Interviewer: The target is the isopropylmalate isomerase large subunit from Lentisphaera, possibly just one domain: MTINFNGKAMSFDSALSIAELLAYVEVDSQRMGIALCLNLEVLPKETWDNTLLSDQDRIDLVVAAPGG

The starting antibody Fv is: VH: EVQLQQSGAELVKPGASVKLSCTASGFSLSSYIMHWVKQRPEQGLEWIGRIGLFMDSTKYDPKFQGKATITADTSSNSAYLQLSSLTSEDTAVYYCSRLDPHDIIDYWGQGTLVTVSA VL: DIQMTQSPSSLSASLGGKVTITCKASQDIYNYLAWYQHKPGKGPRLLIHYASTLQPGIPSRFSGSGSGRDYSFSISNLEPEDIATYYCLQLYGPPTFGGGTKLEIK

Predicted complex (target, then binder):
């Protein structure tokens, strides 16, 4: 499986959920001001544990600037 | 077939430095977190640190801060462990390993023996 | 730092017998516990991950169980190839290993 995470290609031997990817790249998924787009559509945080990534998925993670 | 091939044994003098290599085949090192582990003669296994190229992150056990430097190179698909200011306590076998995203260290290299002798 | 206390440090058993090795964590590790076989001159071999899940290709005579802080690993129907040192590893925090158990078969 190959995905694009914030412009970087990543290839894995197994299926991953959004939550598993975020944990692996050490993103605090409980942090305020974090948003995620899957294939250019906003993905609600409550679905991250149960959304499996597919080959060629594009994931864009945005963290709000400090003070927000 | 996933494999981790480590460089050959090293015999080095106290105070010198050594750089060990771990070359991956069957997967891209740019996508996986890589760990280094130390085993002193007749002792258990001890985690040194890890590198994740995709997140530009390297972390060390506090005992190895200043002793170990972990780097990696995507063009050679290799991870490296550099040990500085060698002493007899650095005599050990050193392993590289791969952490998969499900918190499984699933593949290990064969180990590299470093012997520090005056 | 999560400490792993592995027992016993060594043991001897007969062919065809059963052995059990334990690891106790200094805190809950939520089943992020693996068991490895280590033979001289080779890298560790993963046998069991997530406390009880057997790796593909590993014989079913190897098993793991436990939860919380207390974990067990067993080998039944012991064979000569099982002579090795066995380690637990926790991956809930920064990796730490048990002290190892050297298995000999008499």
């Amino acid at each position: 499986m190959t995905i694009n995470f914030n412009g970087k290609a990543m290839s894995f031997d197994s299926a991953l959920s959004i939550a598993e990817l975020l944990a692996y790249v050490e993103v605090d998924s409980q942090r305020m001001g974090i948003a995620l787009c899957l294939n250019l559509e906003v993905l609600p945080k409550e679905t991250w544990d149960n959304t499996l990534l597919s080959d060629q998925d594009r994931i864009d993670l945005v963290v709000a600037a400090p003070g927000g | 077939e996933v494999q981790l091939q480590q460089s050959g044994a090293e015999l080095v003098k106290p105070g010198a430095s050594v750089k060990l290599s771990c070359t991956a085949s069957g997967f891209s090192l740019s996508s996986y977190i890589m760990h280094w582990v130390k085993q002193r003669p007749e002792q258990g296994l001890e985690w040194i640190g890890r590198i994740g190229l995709f997140m530009d992150s390297t972390k060390y056990d506090p005992k190895f801060q200043g002793k170990a430097t972990i780097t990696a190179d995507t063009s050679s698909n290799s991870a490296y462990l550099q040990l500085s200011s060698l002493t007899s306590e650095d005599t050990a076998v050193y392993y590289c390993s791969r952490l998969d995203p499900h918190d499984i260290i699933d593949y290990w290299g064969q180990g590299t023996l470093v012997t520090v002798s005056a | 730092d999560i400490q792993m206390t592995q027992s016993p440090s060594s043991l001897s058993a007969s062919l065809g017998g059963k052995v059990t090795i334990t690891c106790k964590a200094s805190q809950d590790i939520y089943n992020y516990l693996a068991w490895y076989q280590h033979k001289p001159g080779k890298g560790p071999r993963l046998l069991i991950h997530y406390a009880s899940t057997l790796q593909p290709g590993i014989p079913s005579r190897f098993s793991g169980s436990g939860s919380g802080r207390d974990y067990s690993f067993s080998i039944s129907n012991l064979e000569p190839e099982d002579i090795a040192t066995y380690y637990c590893l926790q991956l809930y925090g920064p990796p730490t290993f048990g002290g190892g158990t050297k298995l000999e078969i008499k």

Designer: All structures and effects on binding here are computed, not measured.

Interviewer: Numbering each chain sequentially, the first design is heavy I33K+D103F. What do the old residues touch?

Designer: Heavy I33 rests against target Y24 and hydrogen-bonds to it through its backbone, while heavy D103 has no steady partner. The design outperforms the start in silico and becomes the parent. K33 keeps hold of Y24 and adds a salt bridge to target E26, and F103 covers target A23 and Y24. Either gain could outweigh the lost hydrogen bond between heavy H102 and target E20.

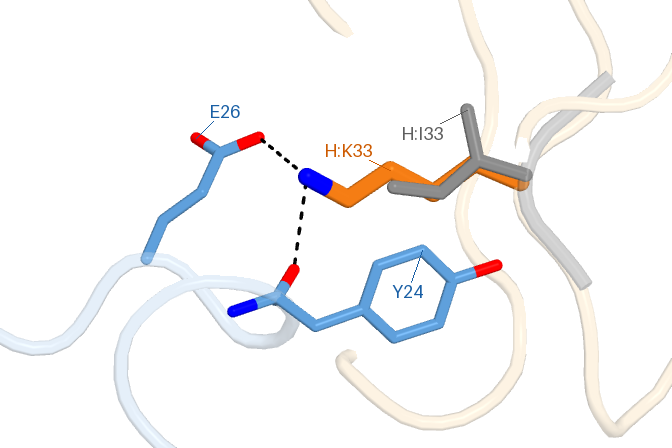
Heavy I33K beside target Y24 and E26, with old side chains gray, new ones orange and target residues blue. These views use one predicted model apiece and draw its polar contacts as dashes; the text counts only contacts that most of the models share.

Interviewer: What about heavy S31R+R50P?

Designer: Heavy S31 lies against target M10 and S11, hydrogen-bonding to the S11 backbone, and heavy R50 pairs with target E26. Predicted affinity is far lower, with no reliable pose. Proline cannot form that salt bridge and arginine may crowd position 31, but the effects are inseparable.

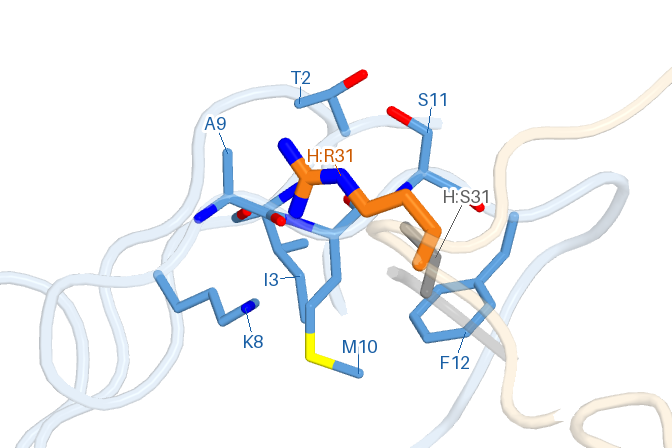
Heavy S31R, overlaid on the parent's pose, near target M10 and S11.

Interviewer: And heavy R98K+F103N?

Designer: Heavy R98 forms a salt bridge with target D13, and heavy F103 covers target A23 and Y24. This design underperforms badly in silico, and its placement is uncertain. Lysine's shorter reach or the missing ring could be responsible.

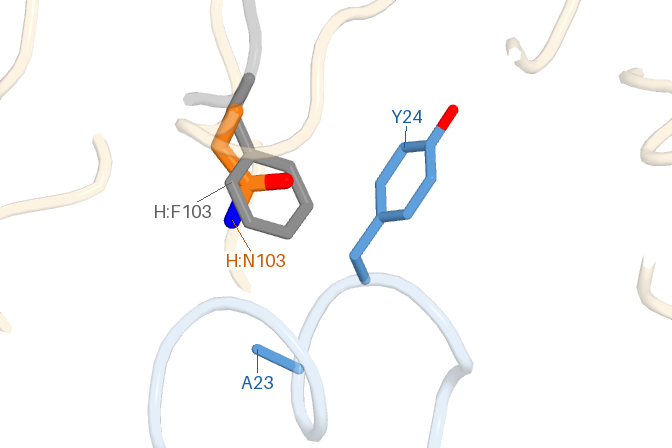
Heavy F103N with target A23 and Y24.

Interviewer: How does heavy P101I fare?

Designer: Heavy P101 nestles among target F12, L16 and Y24. With the edit, predicted affinity falls. Isoleucine additionally reaches target L21, but heavy Y32 loses target F12 and D13, and heavy R98 loses its salt bridge. Proline's compact, rigid ring may keep these neighbours aligned.

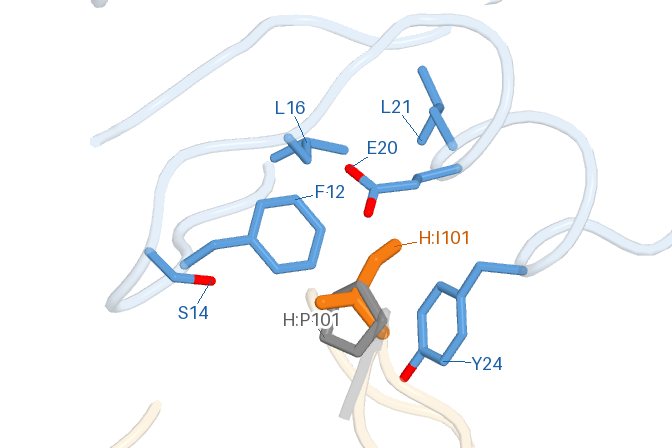
Heavy P101I among target F12, L16, L21 and Y24.

Interviewer: Next is heavy S31N+F103R, where the serine meets target M10 and S11, and the phenylalanine target A23 and Y24.

Designer: It underperforms the parent in silico. N31 retains only M10, R103 just grazes A23, and heavy L99 stops leaning on Y24. The bond from heavy H102 to target E20 returns, apparently without compensating.

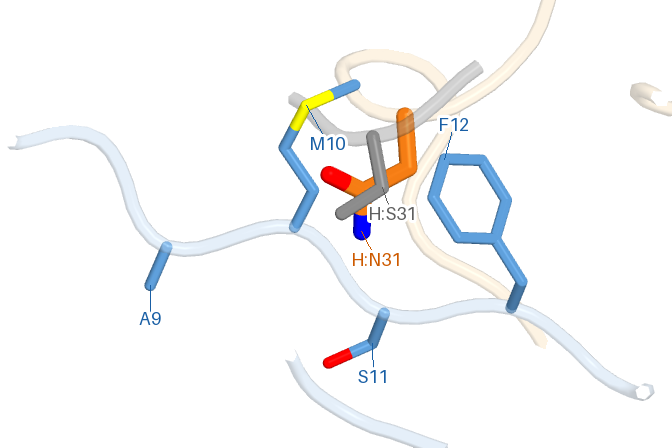
Heavy S31N near target M10 and S11.

Interviewer: Heavy D100 only brushes target Y24. What does D100N do?

Designer: Predicted affinity is higher, making this the new parent. Asparagine still only brushes Y24, but heavy H102 regains its bond to target E20. Removing a negative charge near an acidic target may help, though direct contacts explain little.

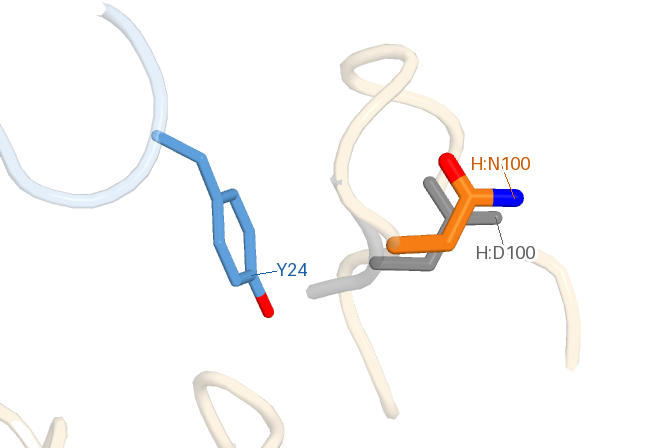
Heavy D100N beside target Y24.

Interviewer: What happens with heavy P101M, at the proline touching target F12, L16 and Y24?

Designer: It underperforms by a wide margin in silico. Methionine touches the same residues, and heavy L53 gains a backbone bond to target K8. However, heavy Y32 again loses F12 and D13, and heavy H102 loses the target A15 backbone. A long, flexible side chain probably displaces its neighbours.

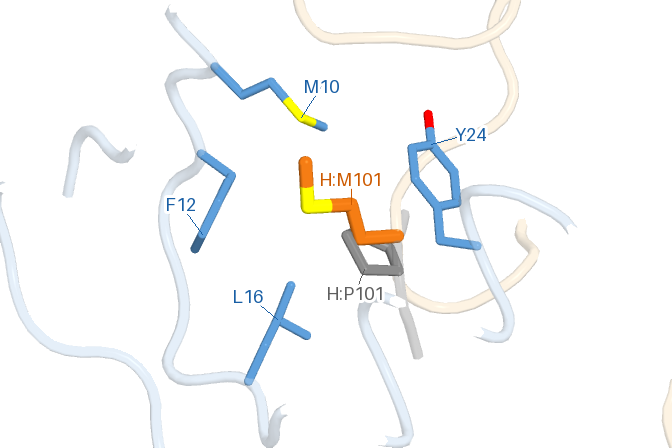
Heavy P101M with target M10, F12, L16 and Y24.

Interviewer: And heavy S31I+L99P?

Designer: Heavy S31 holds target M10 and S11, while heavy L99 hydrogen-bonds through its backbone to target Y24. Predicted affinity drops steeply, and no trustworthy pose emerges. Isoleucine lacks a hydroxyl and proline a backbone NH, so either might break a hydrogen bond.

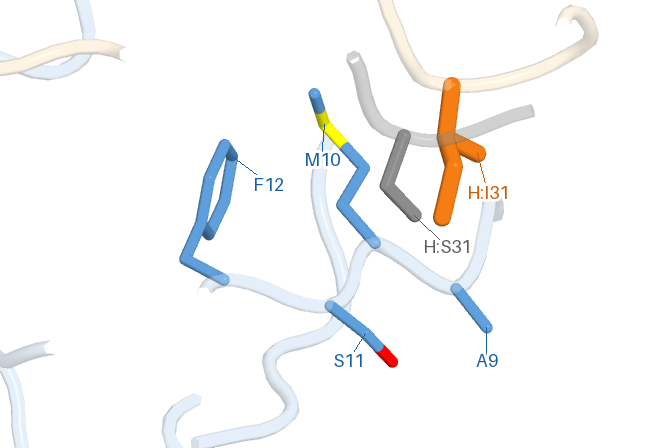
Heavy S31I near target M10 and S11.

Interviewer: Heavy P101Y puts an aromatic ring where proline meets target F12, L16 and Y24. The result?

Designer: Predicted affinity is much lower, without a dependable pose. Tyrosine is probably too bulky, and it also gives up proline's backbone constraint.

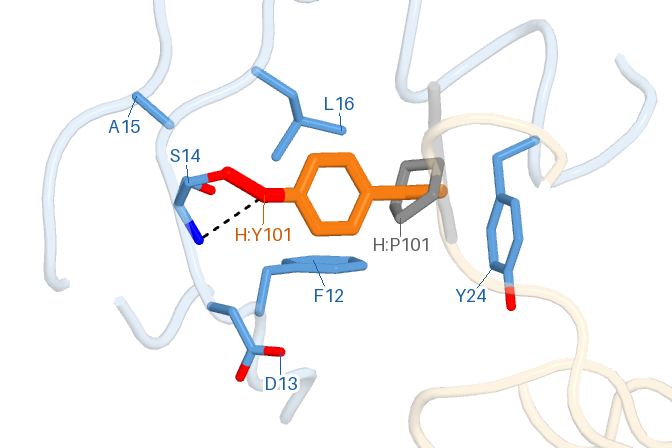
Heavy P101Y near target F12, L16 and Y24.

Interviewer: What of heavy F103W, enlarging the ring against target A23 and Y24?

Designer: Predicted affinity is essentially unchanged, so the parent stays. Tryptophan only skims those residues, suggesting that extra size adds nothing here.

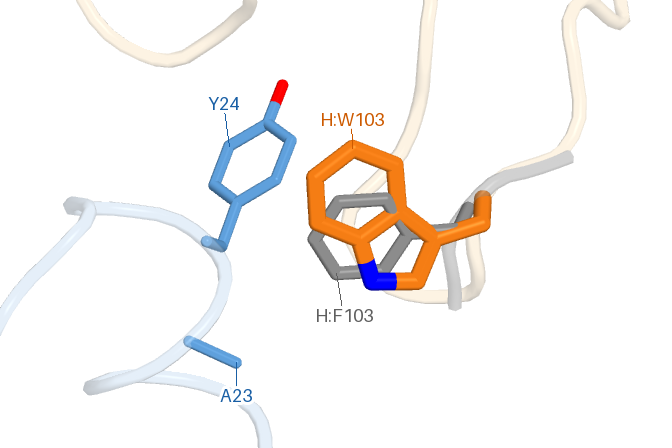
Heavy F103W beside target A23 and Y24.

Interviewer: How about heavy S31Y+D56L?

Designer: Heavy S31 engages target M10 and S11, and heavy D56 forms a salt bridge with target K8 in this parent. The design strongly underperforms in silico. Y31 keeps M10 but trades S11 for a bond to the target A9 backbone, while L56 finds no lasting partner. Either loss could matter.

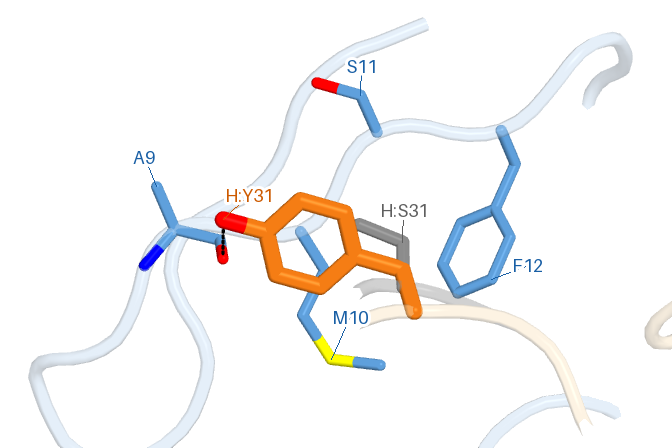
Heavy S31Y with target A9, M10 and S11.

Interviewer: And heavy Y32W+P101N?

Designer: Heavy Y32 lies against target F12 and hydrogen-bonds to D13, while heavy P101 meets target F12, L16 and Y24. Far lower predicted affinity results, and the pose is unresolved. Tryptophan drops the hydroxyl and asparagine brings polarity to a hydrophobic patch, so both are plausible causes.

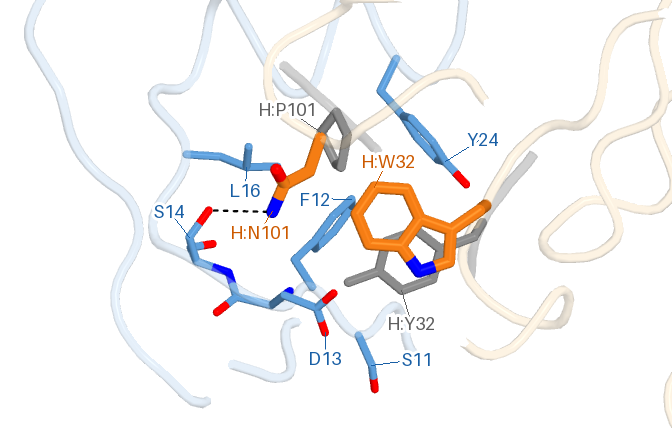
Heavy Y32W+P101N near target F12, D13, L16 and Y24.

Interviewer: Heavy G52 has no steady target contact. What does G52F do?

Designer: It outperforms the parent in silico and replaces it. The ring settles against target M10, Y24 and V25, probably filling hydrophobic space that glycine leaves open. Heavy F54 exchanges Y24 and V25 for target F5 and K8, and heavy M55 lets go of target E26.

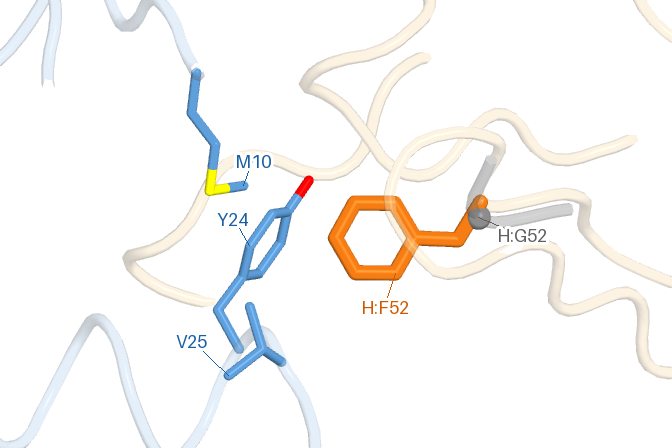
Heavy G52F with target M10, Y24 and V25.

Interviewer: Next is heavy S31N+K33I, where the serine contacts target M10 and S11, and the lysine target Y24 and E26.

Designer: Predicted affinity is lower. N31 again loses S11, I33 keeps Y24 but cannot pair with E26, and heavy F52 slips off M10. The lost polar contacts probably matter, though neither edit is isolated.

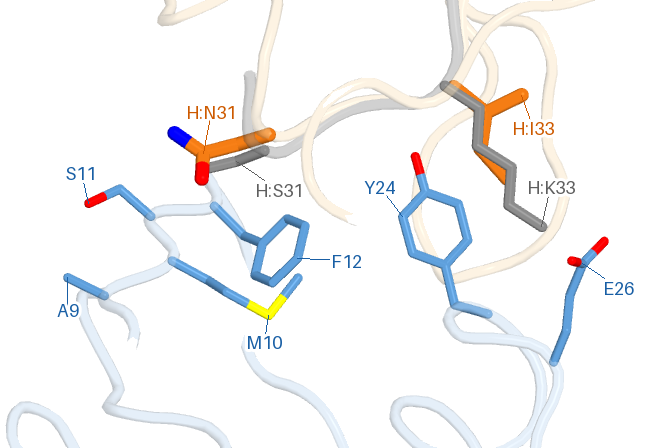
Heavy S31N+K33I near target M10, S11, Y24 and E26.

Interviewer: What about heavy Y32R+R98N?

Designer: Both old residues bond to target D13, and heavy Y32 also touches target F12. In silico, the design underperforms severely. R32 makes only glancing contacts, N98 none that last, and heavy S31 loses target S11. Moving the positive charge apparently fails to preserve the hold on D13.

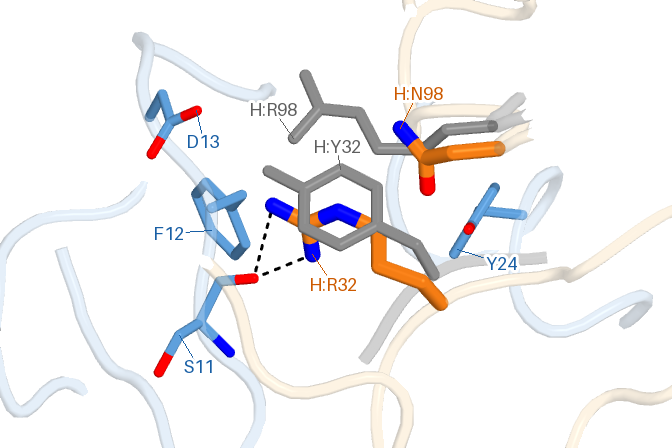
Heavy Y32R+R98N near target S11, F12, D13 and Y24.

Interviewer: And heavy S31T+K33R, with similar side chains replacing the serine at target M10 and S11 and the lysine at target Y24 and E26?

Designer: Predicted affinity goes down. T31 keeps the S11 backbone bond and gains one to Y24, but R33 misses E26 despite its charge. Heavy F52 also loses M10, and heavy L99 its bond to Y24. Geometry seems to matter alongside chemistry.

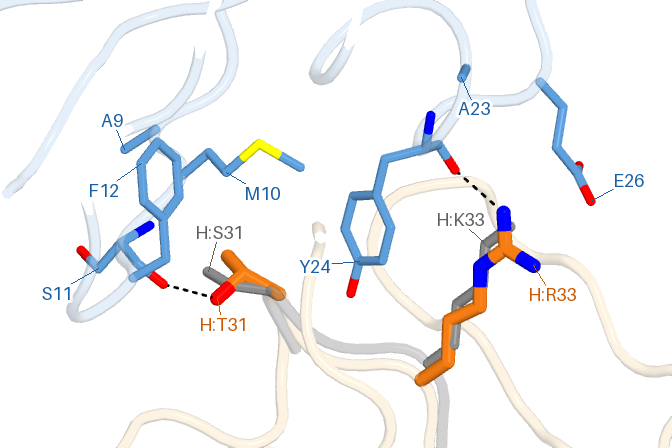
Heavy S31T+K33R near target M10, S11, Y24 and E26.

Interviewer: Which design is best overall?

Designer: Heavy I33K+G52F+D100N+D103F, which has a confidently modelled interface and far higher predicted affinity than the start: VH: EVQLQQSGAELVKPGASVKLSCTASGFSLSSYKMHWVKQRPEQGLEWIGRIFLFMDSTKYDPKFQGKATITADTSSNSAYLQLSSLTSEDTAVYYCSRLNPHFIIDYWGQGTLVTVSA VL: DIQMTQSPSSLSASLGGKVTITCKASQDIYNYLAWYQHKPGKGPRLLIHYASTLQPGIPSRFSGSGSGRDYSFSISNLEPEDIATYYCLQLYGPPTFGGGTKLEIK

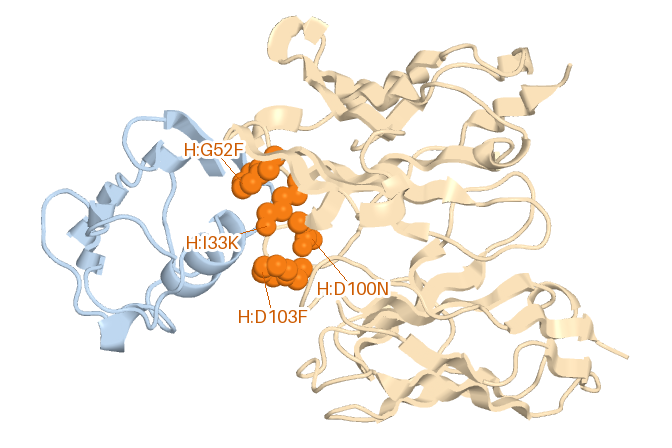
The final complex, with target pale blue, binder pale orange and side chains that differ from the start as orange spheres.

Interviewer: What does this target want from a binder?

Designer: The predictions favor a heavy-chain interface that surrounds target Y24 with nonpolar side chains: phenylalanine at 52, proline at 101, and phenylalanine or tryptophan at 103. Heavy F54 extends the coverage toward target F5 and M10, and neutral asparagine is preferred to aspartate at heavy 100.

Polar contacts border that patch. Heavy K33, R50 and K59 pair with target E26, heavy Y32 and R98 hold D13, and heavy H102 bonds to S14, A15 and E20. Small heavy S31 reaches the target S11 backbone, while the backbones of heavy K33 and L99 bond to Y24.

The clearest thing to avoid is replacing heavy P101, even with another hydrophobic residue. The predictions also disfavor enlarging heavy S31, disturbing the partners of target D13 and E26, and putting asparagine or arginine at heavy 103, although that evidence comes from paired edits.